**Talking through a minibinder for a putative quinol monooxygenase, one mutant at a time**

The target here was a putative quinol monooxygenase from Aliamphritea, and the sequence shown may be one domain of it. The binder was a minibinder of 85 residues. Nothing in this talk was measured: the structures and the binding outcomes alike came out of computation.

The target sequence: MAITRINQFQASSGNEENMQLFLLSLVPYISGSPGCISCEVLRNDDNPSQCIVLERWESKDAHRASVANFPQKDMHAAMVLFTTSPQGWYYSPVAEQAAI

The starting design: MDRVILRTSRGDTLEIYLRDARSTGRGYRLDDPDIGLVFVRFLEKPGEEEVIVLFFEKIDGDEYKPKVKRYTAPASDPEAVIDID

Backbone model:
């Protein structure tokens, strides 16, 4: 069963666009990871300093493997872009739903 | 366009092939004590390639300052050279 991963990001003051660029630069890596179905960066229209990365994965293990393969030093350097450490959660559909 | 060459004022260079950059999305590193992680994004436009370079300049301690350079070149050019500092 496919799983959804939502990661939340809050830009530090003056880094809103820089954060968006950073998140967009990750899309090829995430999308190319084994088991990734899709990856999209979304901005909160009511709070543009906040973005999410919306990911679809074949399994939680596939997502965890992608995270483990990402260089931790690169993420640490990018932490200046965020007010707090990014948070993320897995979501399952409540019921089967038709695509629109 | 096949590649970009990032260049520092110290003369350090990094070659980034667009094919690899589009498929990996991970950061790149320069052999430069003042410039840390580099992310490159490519935006295809009619007849052109826009290259966006986000990099993190290391300052005192473990602090970083984000910087962005933007370049546009004809898509027919085989390469672009970008001076990032």
């Amino acid at each position: 069963m496919a799983i959804t991963r939502i990661n939340q990001f809050q830009a530090s003051s003056g880094n809103e666009e820089n954060m968006q660029l950073f998140l967009l630069s990750l899309v090829p890596y995430i999308s190319g990871s084994p088991g990734c179905i899709s990856c999209e960066v979304l901005r909160n229209d009511d709070n543009p300093s906040q973005c999410i990365v919306l990911e679809r994965w074949e399994s939680k293990d596939a997502h965890r493997a992608s995270v483990a393969n990402f260089p931790q030093k690169d993420m640490h350097a990018a932490m200046v872009l965020f007010t707090t450490s990014p948070q993320g959660w897995y979501y399952s559909p409540v019921a089967e739903q038709a695509a629109i | 366009m096949d590649r970009v060459i990032l260049r520092t004022s110290r003369g350090d260079t990094l070659e980034i092939y667009l094919r690899d950059a589009r498929s990996t999305g991970r950061g790149y590193r320069l052999d430069d004590p003042d410039i840390g992680l580099v992310f490159v994004r490519f935006l295809e436009k009619p007849g052109e390639e826009e290259v966006i370079v986000l990099f993190f300049e290391k300052i005192d301690g473990d602090e970083y300052k984000p910087k962005v350079k933007r370049y546009t070149a004809p898509a027919s050019d085989p390469e672009a050279v970008i001076d990032i500092d």

The starting design laid several strands across two helical stretches of the target and the loop residues beside them. In the middle, the binder's F39 and L54 sat against the target's F22, with I52 and V68 on the target's L21. To one side, the binder's F56 covered the target's A78, V80 and L81, and P66 touched the target's N18 and L81. The other side was more polar. There the binder's R29 formed a salt bridge with the target's D74 but also lay near K73, which has the same charge, while L37 rested on D74 and A77. This was the first baseline, and each mutant was compared with the baseline of its moment.

1. The first mutant carried L to Y at position 54, in strand 5 of the binder. It was predicted to bind far more weakly, so the baseline stayed. L54 had been resting on the target's F22; with Y54 the model no longer settled on a pose. A likely reason is that tyrosine, larger and carrying a polar hydroxyl, did not suit a greasy spot sized for leucine.

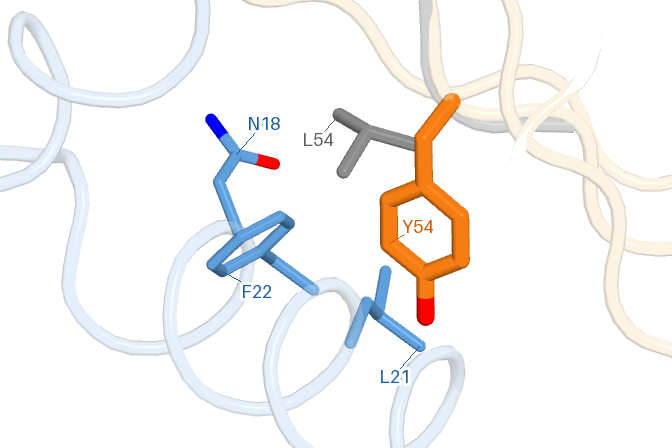
L to Y at position 54, with the old side chain in gray, the new one in orange and the target's N18, L21 and F22 in blue. Dashes in these pictures mark polar contacts in a single prediction; the discussion ignores those that don't recur across predictions.

2. Next came F to V at position 56, also in strand 5. The mutation was predicted to be strongly deleterious, and the baseline was kept. F56 had covered the target's A78, V80 and L81, all nonpolar. Valine is also nonpolar but much smaller, so it probably left that patch poorly filled; no dependable pose came back.

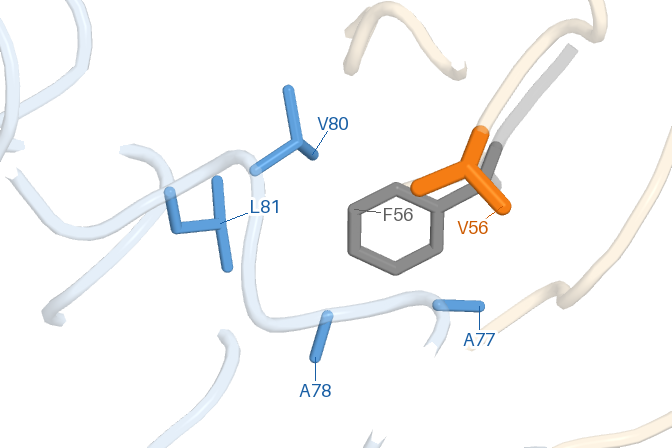
F to V at position 56, shown with the target's A77, A78, V80 and L81.

3. The third mutant had L to S at position 37, in strand 4. It was superior by the score and became the new baseline. L37 had lain against the target's D74 and A77. S37 gave up A77 but made a hydrogen bond to D74, and the binder's F39 moved from S25 to touch D74 as well. The inference is simple: a small polar residue suits a charged aspartate better than a greasy one does.

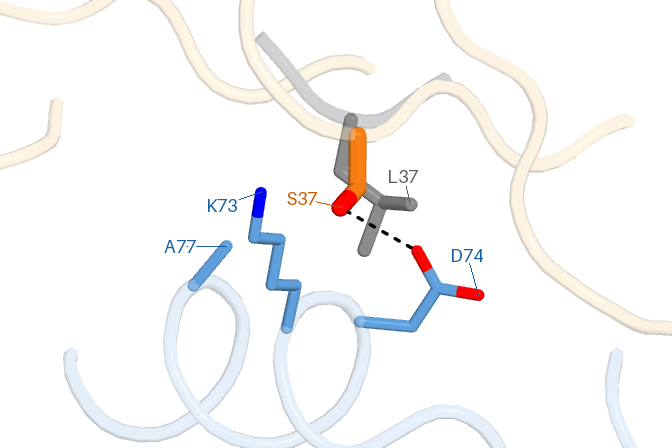
L to S at position 37, shown with the target's K73, D74 and A77.

4. Then V to T at position 68, in strand 6. This mutant was inferior by the score, and S37 went forward without it. V68 had packed against the target's L21, whereas T68 made only slight contact with N18. The whole pose shifted, and the hydrogen bond from S37 to D74 was lost, as was F39's contact with F22. Threonine's added polarity probably fitted poorly beside a leucine.

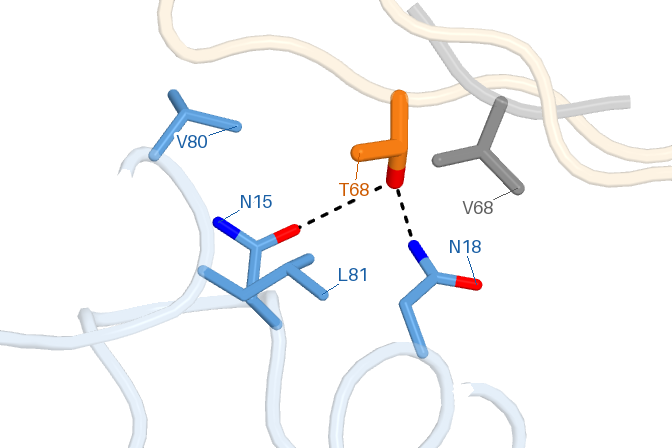
V to T at position 68, shown with the target's N15, N18, V80 and L81.

5. The next mutant combined G to R at position 27, in strand 3, with I to L at position 52, in strand 5. Together they were predicted to strengthen binding, and both passed into the new baseline. G27 had offered only a backbone hydrogen bond to the target's D74; R27 formed a salt bridge with D74 and lay along F70 and P71. L52 kept the old contact with L21. Opposite charges meeting at D74 may well have helped, but the mutations came as a pair, so the gain can't be assigned to either.

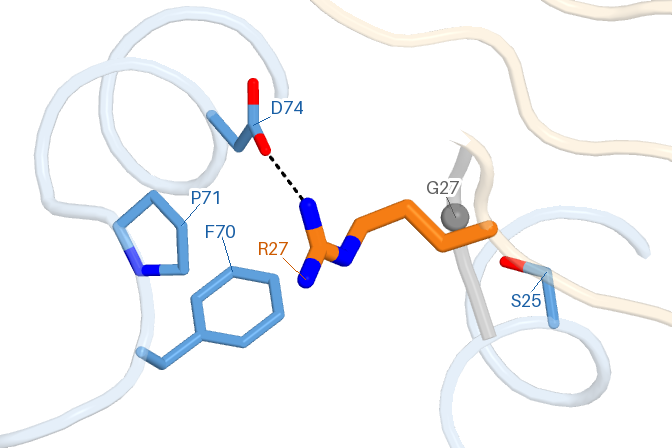
G to R at position 27, shown with the target's S25, F70, P71 and D74.

6. Here R went to G at position 27, together with D to N at position 62, a loop residue. The pair was predicted to be severely deleterious, and the baseline held. R27's salt bridge to D74 and its contacts with F70 and P71 were gone, while D62 had only grazed the target's H76. The model could not place this mutant with confidence. Losing the arginine's charge is a plausible cause, though the pair doesn't separate the two changes, and glycine had been tolerated at 27 in earlier baselines.

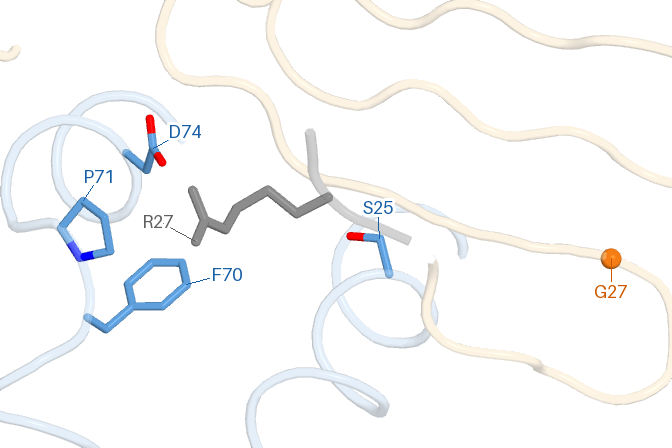
R to G at position 27, shown with the target's S25, F70, P71 and D74.

7. Y to T at position 64, in strand 6, was tried alone. It was predicted to weaken binding by a large margin and was not kept. Y64 had rested on the target's H76 and A77. Threonine has no aromatic ring and far less surface, which probably left those two residues uncovered, and the predicted pose fell apart.

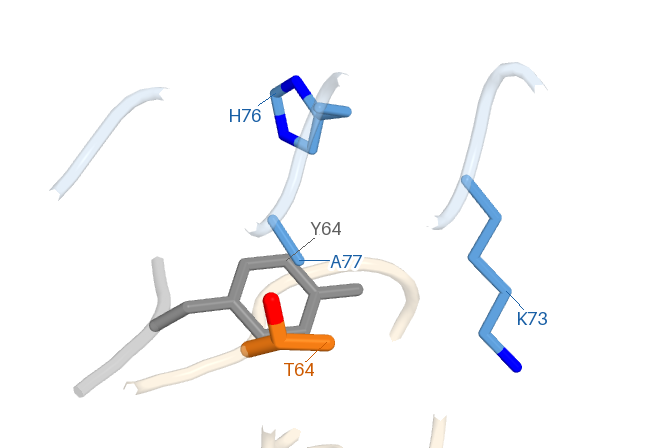
Y to T at position 64, shown with the target's K73, H76 and A77.

8. This mutant paired L to R at position 54 with D to A at position 62. By the score it was far inferior, so the baseline didn't move. In the current pose L54 touched the target's N18, L21 and F22, and D62 still made only marginal contact with H76. No trustworthy pose emerged. A charged arginine in place of leucine, facing L21 and F22, is the likelier problem, but the double change leaves that unproven.

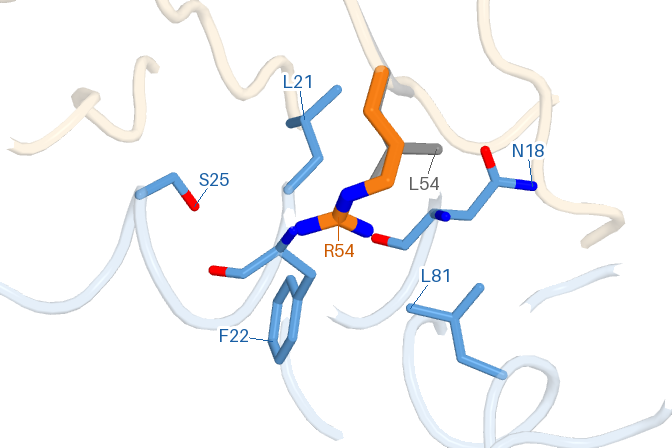
L to R at position 54, shown with the target's N18, L21, F22, S25 and L81.

9. Back to position 56, this time F to L. The mutant was predicted to bind far more weakly, and F56 remained. It had been covering A77, A78, V80 and L81 on the target. Leucine is greasy too, yet the model again lost its footing. With valine having failed as well, the patch seems to need the broad aromatic ring, not just any nonpolar side chain.

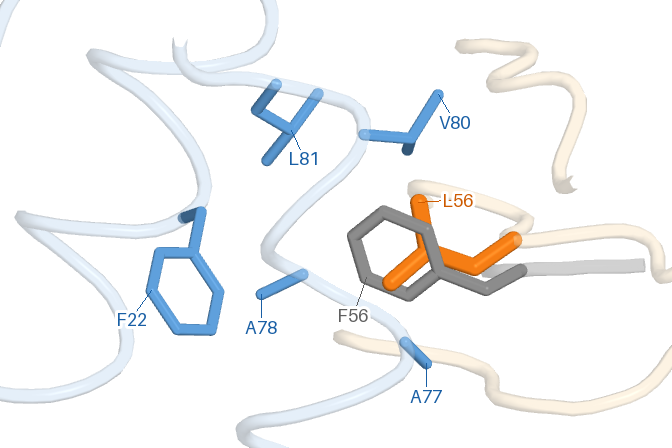
F to L at position 56, shown with the target's F22, A77, A78, V80 and L81.

10. R to Q at position 26, in strand 3, followed. The mutation was predicted to be deleterious, and R26 stayed in the baseline. On contacts alone that is puzzling: R26 had scarcely met the target's S25, while Q26 lay against P28. The listed contacts don't explain the loss.

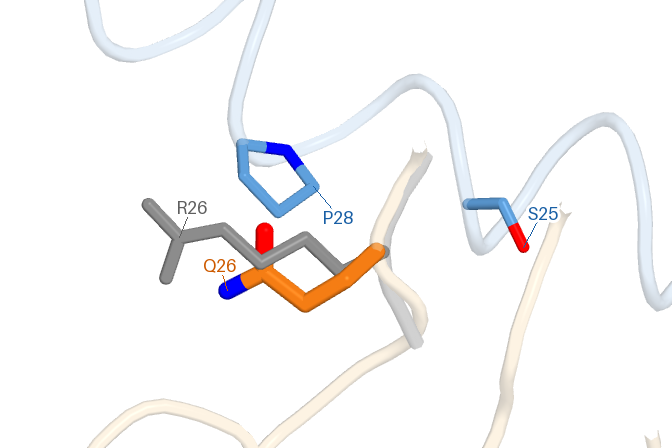
R to Q at position 26, shown with the target's S25 and P28.

11. The mutation now was P to L at position 66, in strand 6. It was predicted to weaken binding severely, and the baseline was unchanged. P66 had touched the target's V80 and L81, and with L66 the model gave no reliable placement. Leucine is nonpolar as well, so greasiness was not what went missing; proline's rigidity may have mattered.

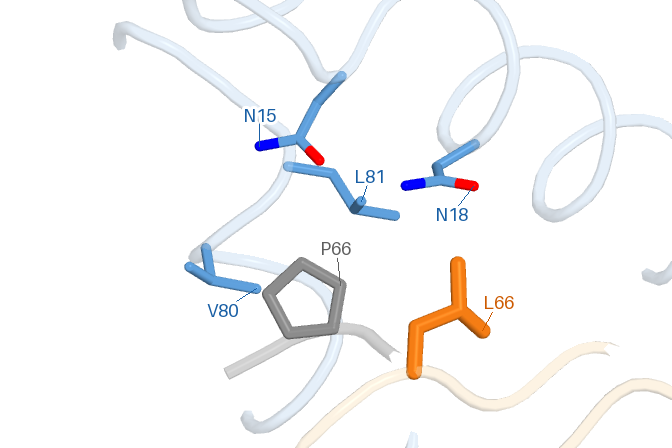
P to L at position 66, shown with the target's N15, N18, V80 and L81.

12. Two loop residues changed together: A to L at position 21 and T to G at position 24. The mutant was inferior by the score and was set aside. Position 21 had no steady contact with the target before or after. T24 had packed on V27 and P28, while G24 only just reached L24. R27 also lost F70, and R41 lost L24. Glycine's missing side chain could account for the lost contacts at 24, but the mutations were not tested apart.

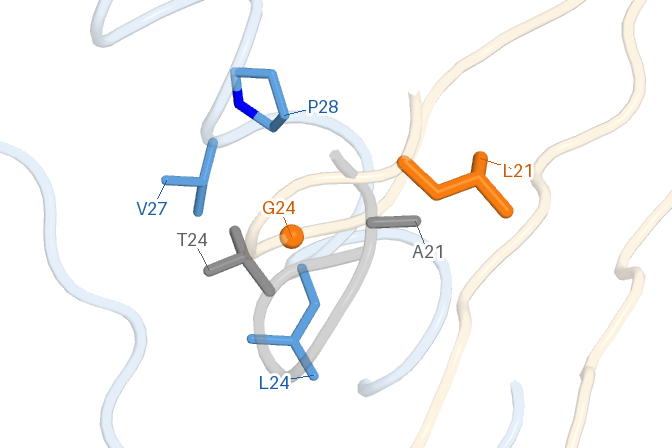
T to G at position 24 and A to L at position 21, shown with the target's L24, V27 and P28.

13. Position 27 came up again, with R to L. This mutant was predicted to bind much more weakly, and the arginine was retained. R27 had been bridging to D74 while lying on F70 and P71. Leucine could in principle still meet the greasy pair, but it carries no charge to answer D74, which is the probable weakness. The pose was not recovered.

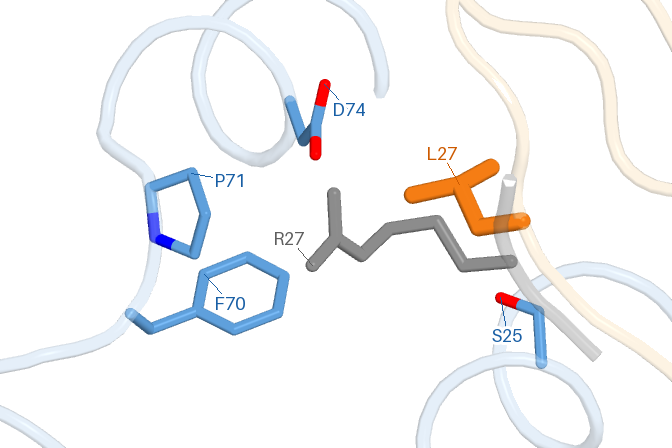
R to L at position 27, shown with the target's S25, F70, P71 and D74.

14. Next was F to I at position 39, in strand 4. The mutation was predicted to be deleterious, and F39 stayed. I39 still touched F22 and S25 and added L21, but D74 was lost. R29 picked up a salt bridge with D74, while R27 let go of P71 and L52 let go of L21. Replacing an aromatic ring with a smaller side chain probably cost more than the new contacts returned.

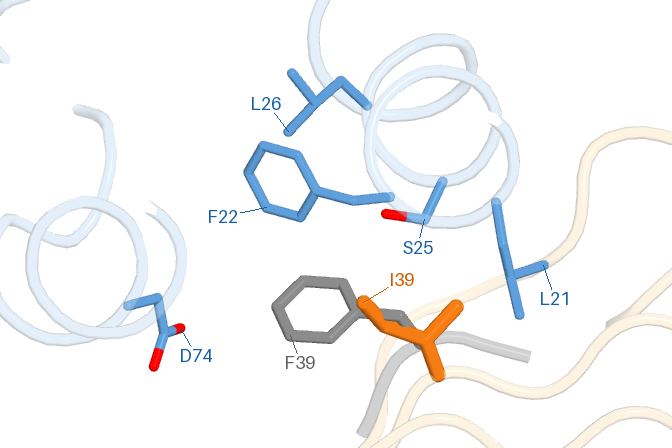
F to I at position 39, shown with the target's L21, F22, S25, L26 and D74.

15. Position 26 returned with R to Y. By the score this mutant was inferior, and the baseline was kept. Y26, like Q26 before it, lay on the target's P28, and again that contact did not pay. The two losers have little in common beyond lacking arginine's positive charge, so charge may matter here, though no contact shows how.

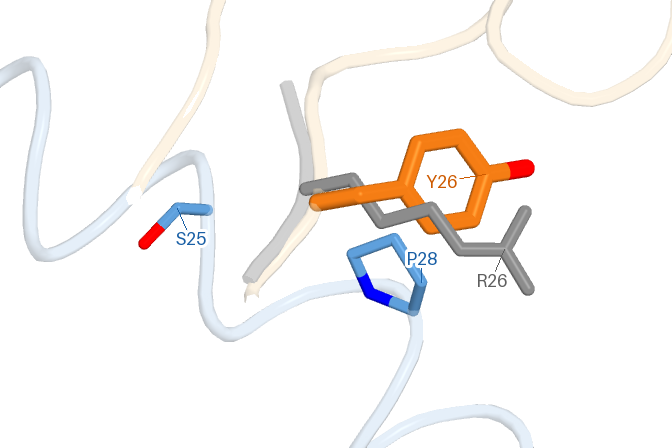
R to Y at position 26, shown with the target's S25 and P28.

16. F to M at position 39 was then tested. It was predicted to weaken binding greatly, and F39 was kept once more. M39 held on to F22 and S25 but not D74, and the same knock-on changes appeared as with isoleucine: R29 reached D74, R27 lost P71 and L52 lost L21. Both replacements lacked the aromatic ring, which is the simplest shared explanation.

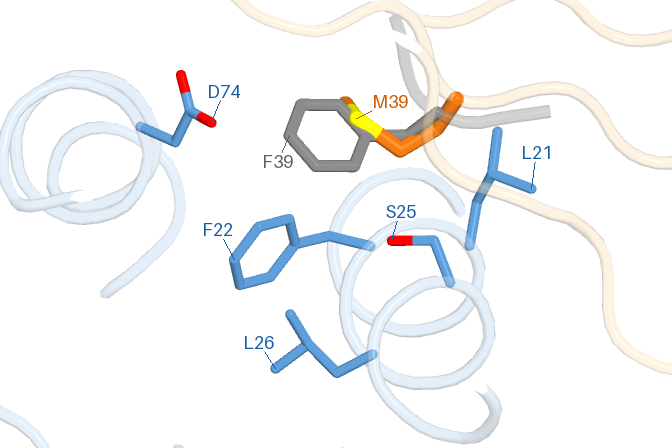
F to M at position 39, shown with the target's L21, F22, S25, L26 and D74.

17. R to F at position 27 gave another look at that strand. The mutant was predicted to bind far more weakly and was dropped. Phenylalanine could have suited F70 and P71, but it cannot form a salt bridge with D74, and no confident arrangement was found. As with leucine, the missing charge is the likely fault.

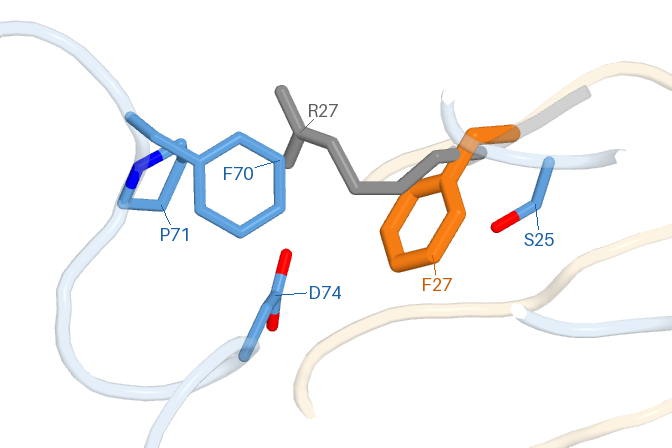
R to F at position 27, shown with the target's S25, F70, P71 and D74.

18. The last mutant carried G to P at position 25, in a loop. It was predicted to bind more tightly and was taken as the baseline. G25 had only brushed the target's L24, S25 and P28; P25 packed against L21, L24 and S25. R26 now met P28, and P33 gained a backbone hydrogen bond to K73, although F39 lost D74 and R41 lost L24. Proline's extra nonpolar surface beside two leucines probably helped.

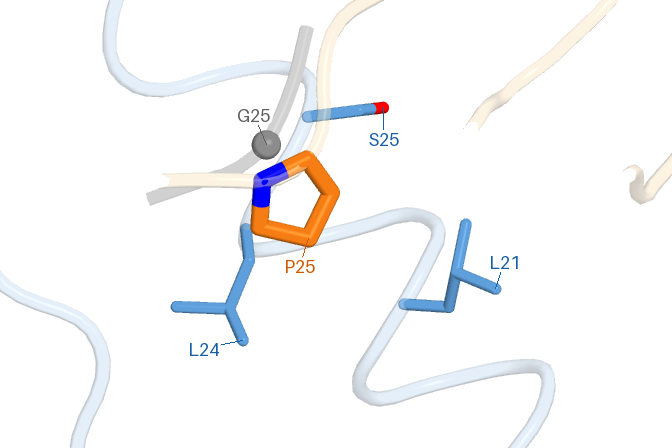
G to P at position 25, shown with the target's L21, L24 and S25.

That mutant was the overall best, predicted to be far superior to the starting design. It carried S37, R27, L52 and P25.

The final design: MDRVILRTSRGDTLEIYLRDARSTPRRYRLDDPDIGSVFVRFLEKPGEEEVLVLFFEKIDGDEYKPKVKRYTAPASDPEAVIDID

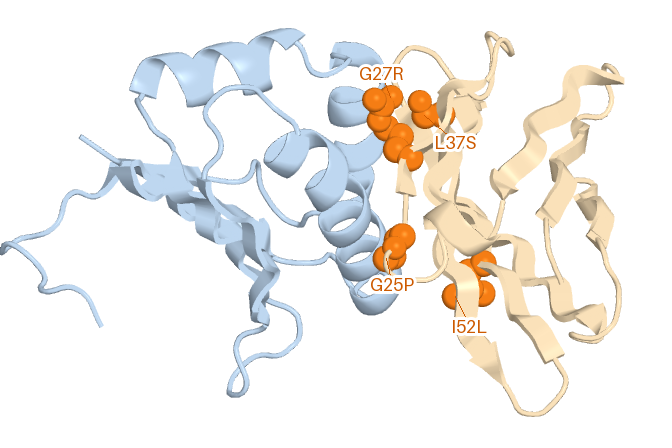
The whole final complex, with the target in pale blue, the binder in pale orange and the side chains that differ from the start as orange spheres.

So what does this target want from a binder? The predictions favored a greasy core with a polar edge. In the core, F39 should stay aromatic against F22 and S25, and F56 should stay aromatic over A77, A78, V80 and L81; smaller nonpolar side chains lost at both. Position 54 favored leucine near N18 and L21, with tyrosine failing alone and arginine failing in a pair. Y64 on H76 and A77 should not shrink to threonine, P66 by V80 and L81 should not become leucine, and V68 was preferred to threonine.

At the edge, D74 is the residue to answer. Serine at 37 was favored over leucine, and arginine at 27 over leucine or phenylalanine. The gain when R27 arrived was shared with L52, and its loss to glycine came alongside a change at 62, so those two results remain less certain. In the loop, proline at 25 was favored over glycine, next to L21 and L24. R26 is best left alone, though the reason is still open. The things to avoid are polar or charged side chains against the leucines and F22, undersized ones over the A77 to L81 patch, and uncharged ones at 27 facing D74.